User: The target is a two-component transcriptional regulator from Pseudomonadota.

Target sequence: MDTLTLDPSSHRVTVDGEALEMGPTEFRLLHFFMTHPERVYSRSQLLDRVWGRNTYVEERTVDVHILRLRKVLAPSGCDRFVQTVRGAGYRFSLQA

Starting minibinder sequence: SKEYYAAFDTVDENGDPVVLIFEINEDGKVIWANYNDGLPLSEGAIELFERMKIDMPPAKSAESIEERARVALEKNGYPDFYFVEVN

The predicted pose of the binder on its target:
């Protein structure tokens, strides 16, 4: 099993001990997913939880940052954990 | 260093709703295209990606990258899009 780890205090992400570099938005998105696995979150729910309430940010920004997060995770194969549920939103699942 | 994205609603080969996302570099070149679900692009989406590369050639320009993307997307039938710059 791939060992994806995230340390909120050091802002460090690793897969099998290898550091992954990502933007601050991708980090917050991954942190949210790893602390709330298996549930499907809509774009608006992700905006509220990750970008914050009253941001007035376009919902499609979520799709952009999901894509960017997947790109960072792809060399390790951990992008498979970030799943799109068509018509509903996104889910993080280690059961992949 | 700077990355740009244009995202818009469309349909895949089965008629199902998807978001198509283009990545644009700081020279204004469209360098990557993907659906928000990571599944393969339809033939129509591939054709659009190739057209966008032609309509947004890399070049220095007085126009912003967003303005150049708007012109190209409107020409290709997608005036309703979301544009973002990411550092």
């Amino acid at each position: 099993m791939d060992t994806l780890t995230l340390d909120p205090s050091s802002h460090r992400v690793t897969v099998d001990g290898e550091a992954l570099e990502m933007g601050p938005t991708e980090f917050r998105l991954l942190h949210f997913f790893m602390t709330h696995p298996e549930r499907v979150y809509s774009r608006s729910q992700l905006l509220d939880r990750v970008w914050g309430r009253n941001t007035y940010v376009e919902e499609r920004t979520v799709d952009v940052h999901i894509l960017r997060l997947r790109k960072v995770l792809a060399p390790s194969g951990c992008d498979r954990f970030v799943q799109t549920v068509r018509g509903a939103g996104y889910r993080f699942s280690l059961q992949a | 260093s700077k990355e740009y994205y244009a995202a818009f609603d469309t349909v895949d080969e089965n008629g199902d709703p998807v978001v198509l996302i283009f990545e644009i570099n700081e020279d204004g070149k469209v360098i990557w295209a993907n659906y928000n679900d990571g599944l393969p692009l339809s033939e129509g989406a591939i054709e659009l990606f190739e057209r966008m590369k032609i309509d947004m050639p890399p070049a220095k320009s007085a126009e912003s990258i967003e303005e150049r993307a708007r012109v190209a997307l409107e020409k290709n039938g997608y005036p309703d899009f979301y544009f973002v710059e990411v550092n």

All structures and mutation effects here are computed predictions, not measurements.

Is the binder mutant Asp9→Trp + Val86→Tyr predicted to improve on the starting design, our first incumbent?

Expert: No, it is predicted to be a large step backward. In the incumbent, Val86 on strand 4 rests against the target's His65 and Arg68, while Asp9 on strand 1 only grazes target Arg43 and Arg60. The mutant cannot be placed reliably on the target. The bulky rings may crowd the interface, but neither can be blamed alone.

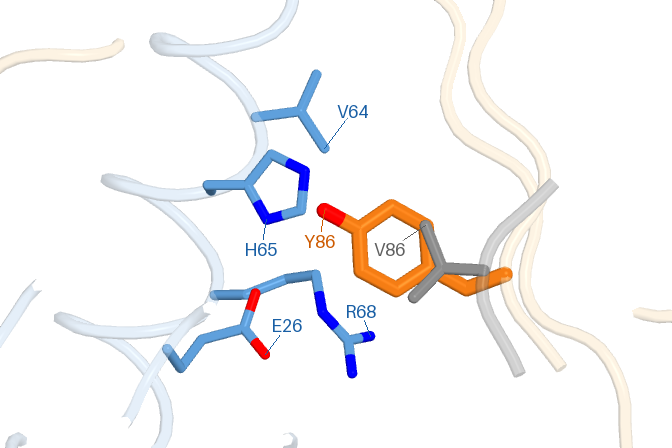
Val86→Tyr, with the old side chain in gray, the new one in orange, and target Glu26, Val64, His65 and Arg68 in blue. Here and below, any dashes link polar atoms that lie close in one sampled model; the text goes by what most predictions agree on, which may be fewer bonds.

User: Does Asp12→Glu leave predicted binding increased, decreased or unchanged?

Expert: Essentially unchanged in the prediction. Asp12 on strand 1 forms a salt bridge with Arg86 in a target loop, whereas the longer glutamate finds no lasting partner. That bridge appears dispensable, and the incumbent stays.

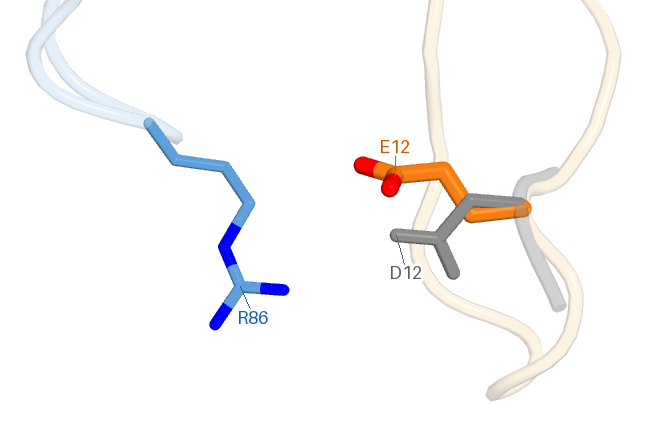
Asp12→Glu, shown with target Arg86.

User: Is Phe8→Thr + Val84→Tyr worth synthesizing if my goal is tighter binding?

Expert: No, it is predicted to bind far worse. Val84 on strand 4 sits against target Val64, and Phe8 on strand 1 just brushes target Arg60. No dependable bound arrangement emerges for the mutant. Tyrosine may be too large there, or losing phenylalanine may unsettle the binder's fold.

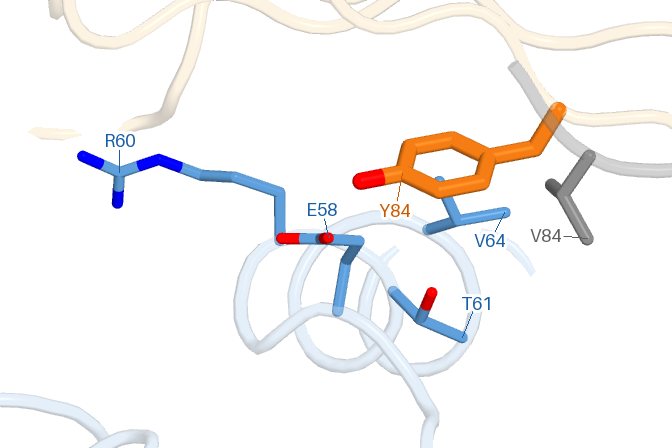
Val84→Tyr, with target Glu58, Arg60, Thr61 and Val64.

User: Is Val19→Ala + Asn36→Asp likely to harm binding?

Expert: Yes, harm is predicted. The binder's loop residue Asn36 makes backbone hydrogen bonds with target Arg70 and Thr84 and also bonds to Tyr90. Aspartate instead pairs with target Arg43 and Arg60, close to the like-charged Asp63. On strand 2, alanine gives up valine's packing against that same Asp63. The binder's Tyr5, Asp80 and Tyr82 lose contacts too, and either mutation could be responsible.

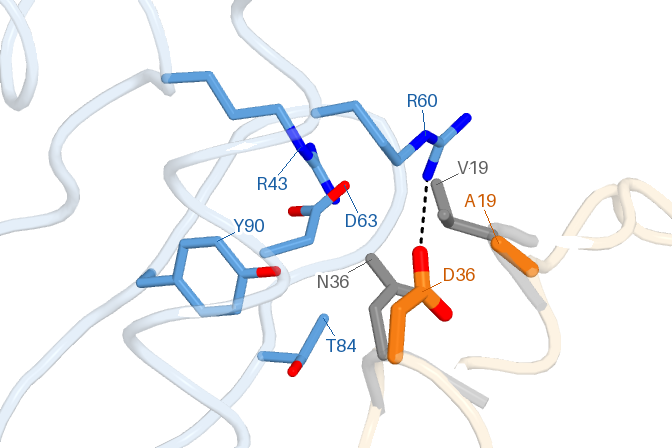
Val19→Ala + Asn36→Asp, with target Arg43, Arg60, Asp63, Thr84 and Tyr90.

User: Is binding gained or reduced with Val18→Glu?

Expert: Neither; predicted binding is about the same. Val18 on strand 2 hardly reaches target Arg86, while glutamate forms a salt bridge with it. The attraction may only repay the cost of drawing both charges out of water.

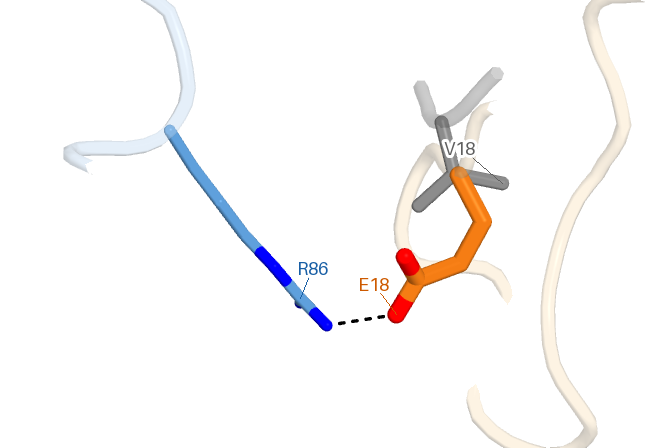
Val18→Glu, shown with target Arg86.

User: Were the binder to carry Ile21→Tyr + Asn36→Asp, how would it fare against the incumbent?

Expert: Likely worse. Ile21 on strand 2 lies against the target's helical Asp63, Val64 and Leu67. Tyrosine keeps those contacts and adds a hydrogen bond to Asp63. Asp36 retains the backbone bonds to target Arg70 and Thr84 but loses Tyr90, and the binder's Tyr5, Asp12 and Val19 also lose contacts. Both Asp36 mutants fall behind, which suggests asparagine is preferred, though neither isolates it.

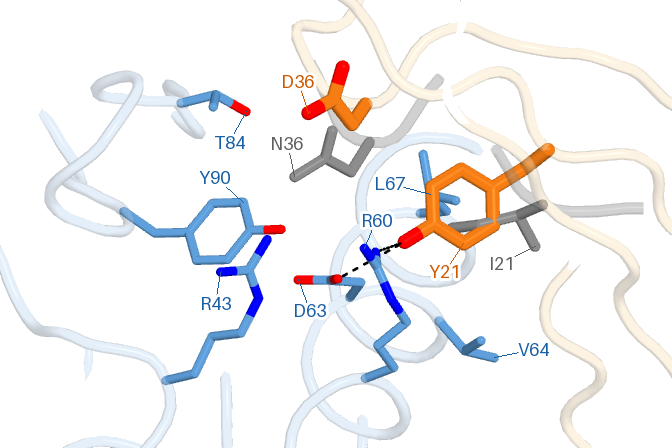
Ile21→Tyr + Asn36→Asp, with target residues including Asp63, Val64, Leu67 and Tyr90.

User: Is Glu3→Leu predicted to be an improvement on the incumbent?

Expert: No, it comes out roughly equal. Glu3 on strand 1 forms a salt bridge with target Arg68, which leucine only skims. The binder's Asn36 also loses its backbone bond to target Arg70, yet these losses carry no evident cost.

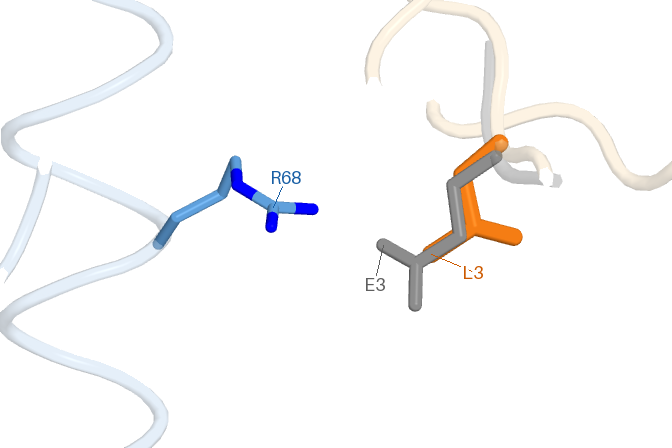
Glu3→Leu, shown with target Arg68.

User: How would you classify the effect of Glu3→Asp + Val86→Asp on binding?

Expert: Predicted binding is decreased. The shorter Asp3 loses the bridge to target Arg68. Asp86 forms its own bridge to that arginine but gives up valine's packing against target His65. Hydrogen bonds from binder Tyr5 to target Arg68 and from binder Asn36 to target Arg70 also disappear. A nonpolar side chain may suit position 86 better, although the paired change leaves that uncertain.

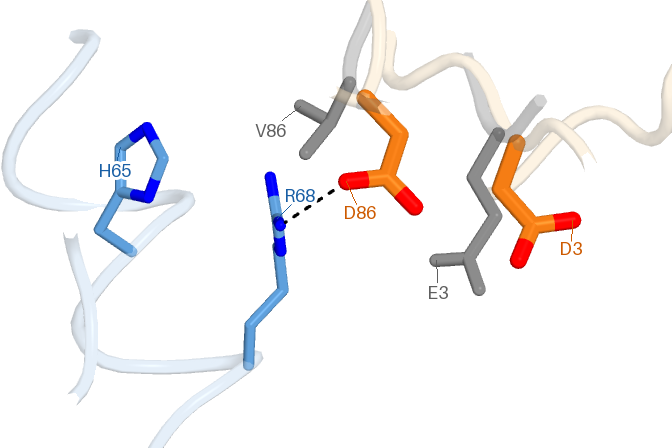
Glu3→Asp + Val86→Asp, with target His65 and Arg68.

User: Would Glu23→Arg + Gly38→His be worth making for tighter binding?

Expert: No, it is expected to bind far worse. Glu23 on strand 2 pairs with target Lys71, and the binder's loop residue Gly38 lightly touches target Arg70. The mutant's placement is too uncertain to assign contacts. Arginine plausibly repels the lysine, and histidine may strain a loop that relies on glycine's flexibility.

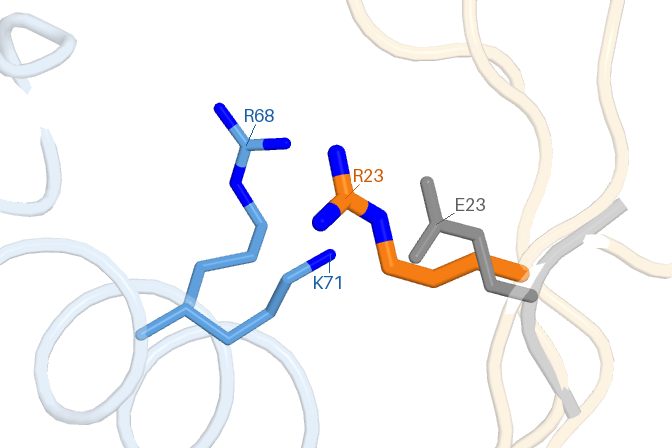
Glu23→Arg, with the mutant overlaid on the incumbent's pose beside target Arg68 and Lys71.

User: Is Val19→Asp likely to be harmful to binding?

Expert: Yes, it is predicted to be harmful. Valine packs against target Asp63, whereas aspartate sets a negative charge beside it. Repulsion is the likely cause, and other contacts go as well: binder Ile21 with target Val64, binder Asn36 with target Tyr90, and binder Asp80 with target Arg60.

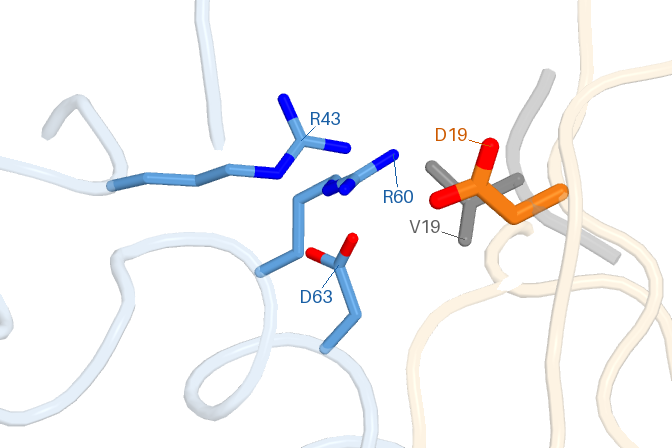
Val19→Asp, with target Arg43, Arg60 and Asp63.

User: Does the binder gain or lose binding with Glu3→Ala?

Expert: Neither, by the prediction. Alanine loses the salt bridge to target Arg68 and scarcely reaches it, while the binder's Val19, Asp80 and Tyr82 shed contacts without apparent penalty. As with leucine, the charge at position 3 seems optional. The starting design remains the incumbent.

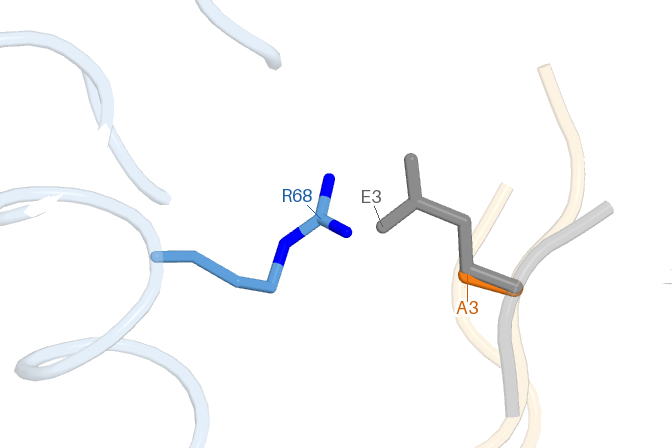
Glu3→Ala, shown with target Arg68.

User: How would a binder carrying Val19→Met + Tyr82→Ala fare relative to the incumbent?

Expert: Likely far better, and it becomes the incumbent, with both mutations carried forward. Met19 keeps valine's contact with target Asp63 and extends to Arg60. On strand 4, Ala82 still sits against target Glu58 and Arg60 but gives up tyrosine's packing and hydrogen bond with Thr61, which the binder's Val84 now touches. A flexible, uncharged methionine may fill space while removing the ring lets the sheet settle closer, but their contributions cannot be separated.

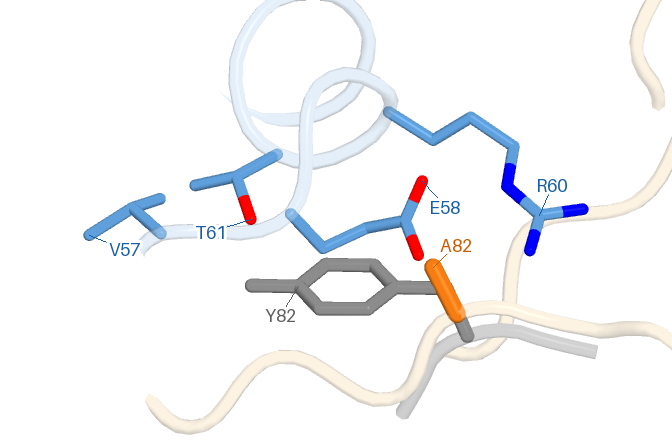
Tyr82→Ala, with target Val57, Glu58, Arg60 and Thr61.

User: Is Glu23→Asp + Ala82→Leu predicted to improve on this incumbent?

Expert: No, it is predicted to be a large step backward. Asp23 still pairs with target Lys71, and Leu82 touches target Thr61 as well as Glu58 and Arg60. However, binder Ile21 leaves target Val64, and binder Trp32 leaves target Leu67 and Lys71, while binder Asp9 gains a bridge to target Arg43. Extra bulk at 82 or shorter reach at 23 may shift the sheet.

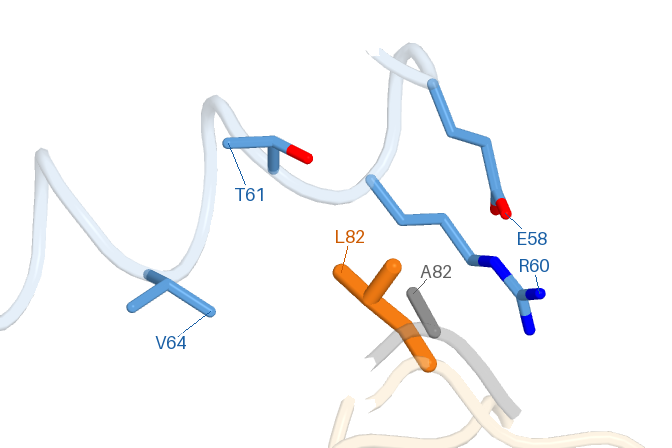
Ala82→Leu, with target Glu58, Arg60, Thr61 and Val64.

User: Would you class binding with Asp16→Gly + Val84→Leu as increased, decreased or unchanged?

Expert: Decreased, according to the prediction. Glycine removes the salt bridge between Asp16 on strand 2 and target Arg86. Leu84 touches target Thr61 and Val64 just as valine does. Glycine may loosen the strand, or leucine may fit less neatly; the contacts do not settle which.

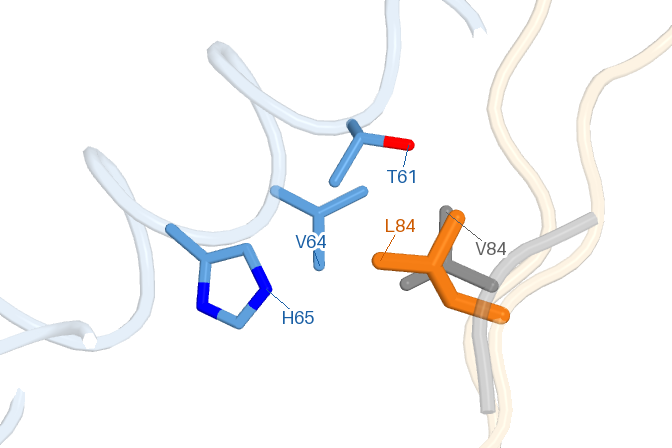
Val84→Leu, with target Thr61, Val64 and His65.

User: If I want tighter binding, is Met19→Asp worth synthesizing?

Expert: No, it is predicted to bind worse. Aspartate loses methionine's packing against target Arg60 and meets target Asp63 with a like charge. The bridge from binder Asp16 to target Arg86 also goes. Aspartate does worse here whether it replaces valine or methionine, strengthening the case for repulsion.

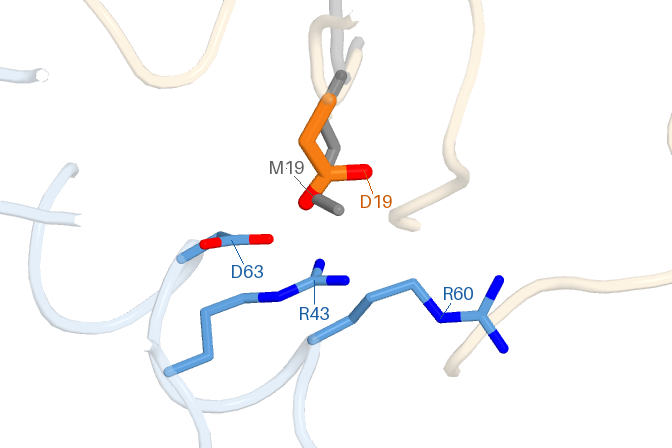
Met19→Asp, with target Arg43, Arg60 and Asp63.

User: Is Val86→Ile likely to hurt binding?

Expert: No, it is predicted to be neutral. Isoleucine stays against target Arg68 but loses His65, and binder Asp9 gains a salt bridge to target Arg60. Either branched, nonpolar side chain seems adequate, so the incumbent keeps valine.

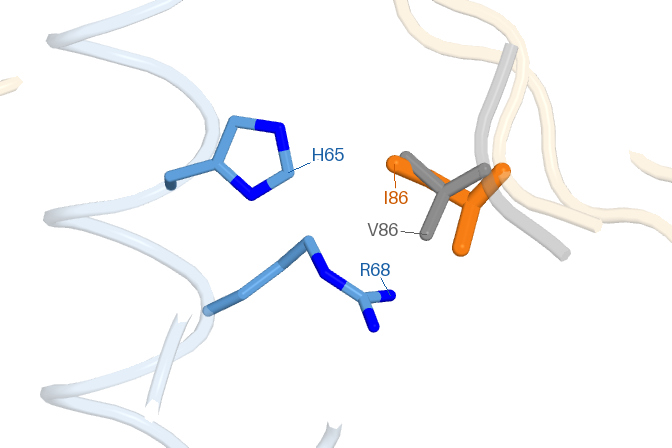
Val86→Ile, with target His65 and Arg68.

User: Is binding gained or reduced with Asp9→Thr + Ala82→Gly?

Expert: Neither; modelled binding is about level. Thr9 loses aspartate's faint contact with target Arg43 and Arg60, and Gly82 only grazes target Glu58 and Arg60, where alanine packs. Meanwhile, binder Ala7 packs against that arginine and binder Phe81 makes a backbone hydrogen bond to it, though binder Asp16 loses its salt bridge. These changes may offset one another, and the result fits a preference for small residues at 82.

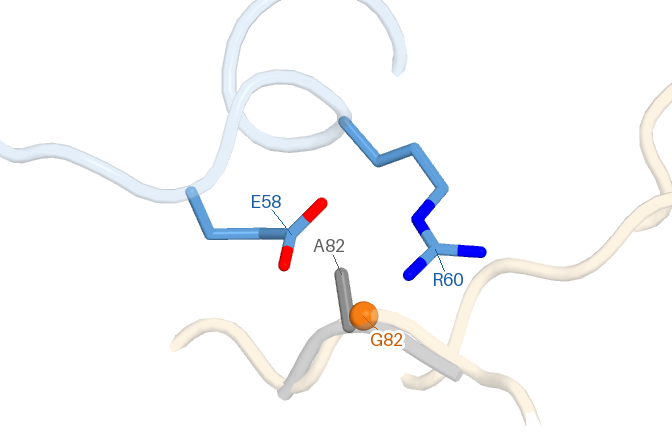
Ala82→Gly, with target Glu58 and Arg60.

User: Were the binder to carry Trp32→Asp, how would it compare with the incumbent?

Expert: Likely better, and this mutant becomes the incumbent. Trp32 on strand 3 lies against target Leu67 and Lys71. Aspartate trades that packing for a salt bridge to Lys71, which also pairs with binder Glu23. Complementing the lysine's charge appears more useful than covering it with a ring, even though binder Asp16 loses its bridge to target Arg86.

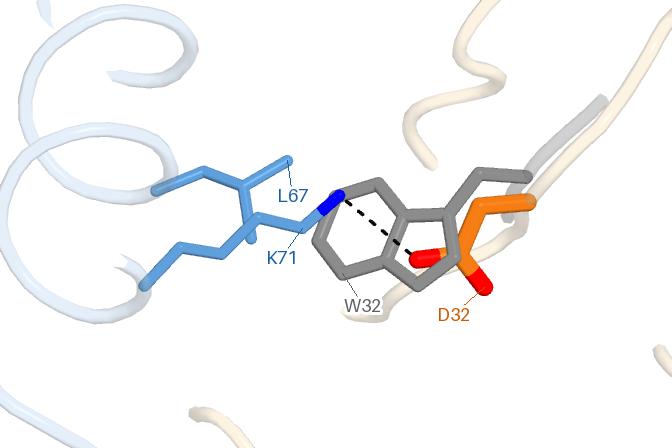
Trp32→Asp, with target Leu67 and Lys71.

User: Is Asp37→Thr predicted to be an improvement on that incumbent?

Expert: No, it is predicted to be roughly equal, so aspartate stays. The binder's loop residue Asp37 rests against target Thr84 and forms a salt bridge with target Arg86. Threonine simply packs against that arginine, suggesting the charge is not essential.

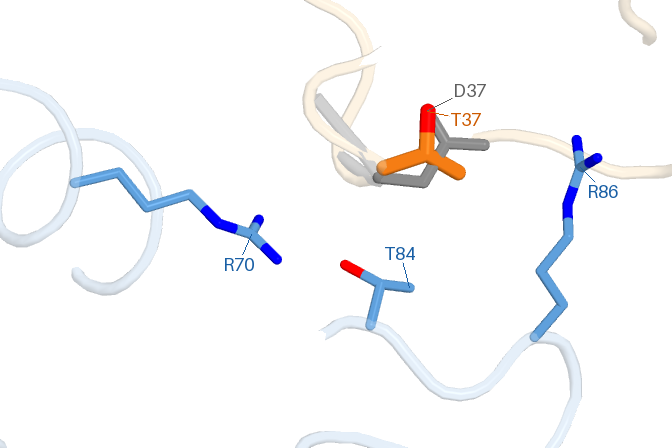
Asp37→Thr, with target Arg70, Thr84 and Arg86.

User: Which design comes out best overall?

Expert: The one carrying Val19→Met + Trp32→Asp + Tyr82→Ala. It is predicted to bind far better than the start, and its interface is modelled with confidence.

Final sequence: SKEYYAAFDTVDENGDPVMLIFEINEDGKVIDANYNDGLPLSEGAIELFERMKIDMPPAKSAESIEERARVALEKNGYPDFAFVEVN

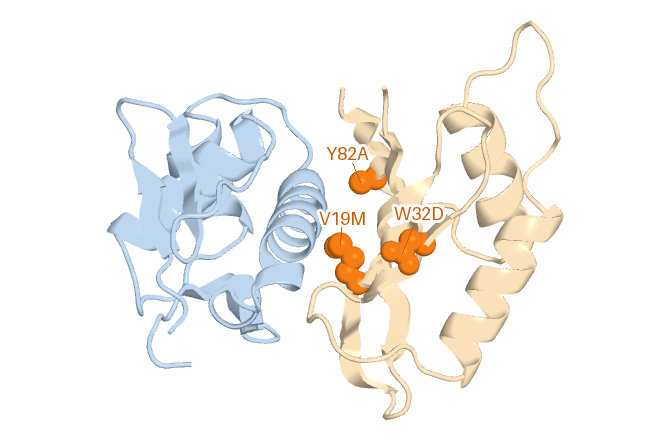
The whole final complex, with the target in pale blue, the binder in pale orange, and side chains that differ from the start as orange spheres.

User: What does this target want from a binder?

Expert: The predictions favor a sheet that lays uncharged side chains along the target's helical surface from Arg60 to Arg68. The binder's Tyr5, Met19, Ile21, Asn34, Ala82, Val84 and Val86 supply that packing. Long, flexible methionine at 19 and small alanine at 82 are favored as a pair, and valine or isoleucine serves at 86.

Around this patch, the predictions favor acidic residues facing the target's positive charges, most clearly Asp32, which joins Glu23 at target Lys71. Binder Asp80 pairs with target Arg60, and binder Asn36 hydrogen-bonds to target Arg70, Thr84 and Tyr90. The salt bridges from binder positions 3, 12 and 37 each appear dispensable, and an added one from 18 brings no clear gain.

The clearest thing to avoid is aspartate at binder position 19, beside target Asp63. With less certainty, because the evidence comes from paired mutations, the predictions also disfavor larger side chains at binder positions 82 and 84, tyrosine or aspartate at 86, aspartate at 36, and a positive charge at 23.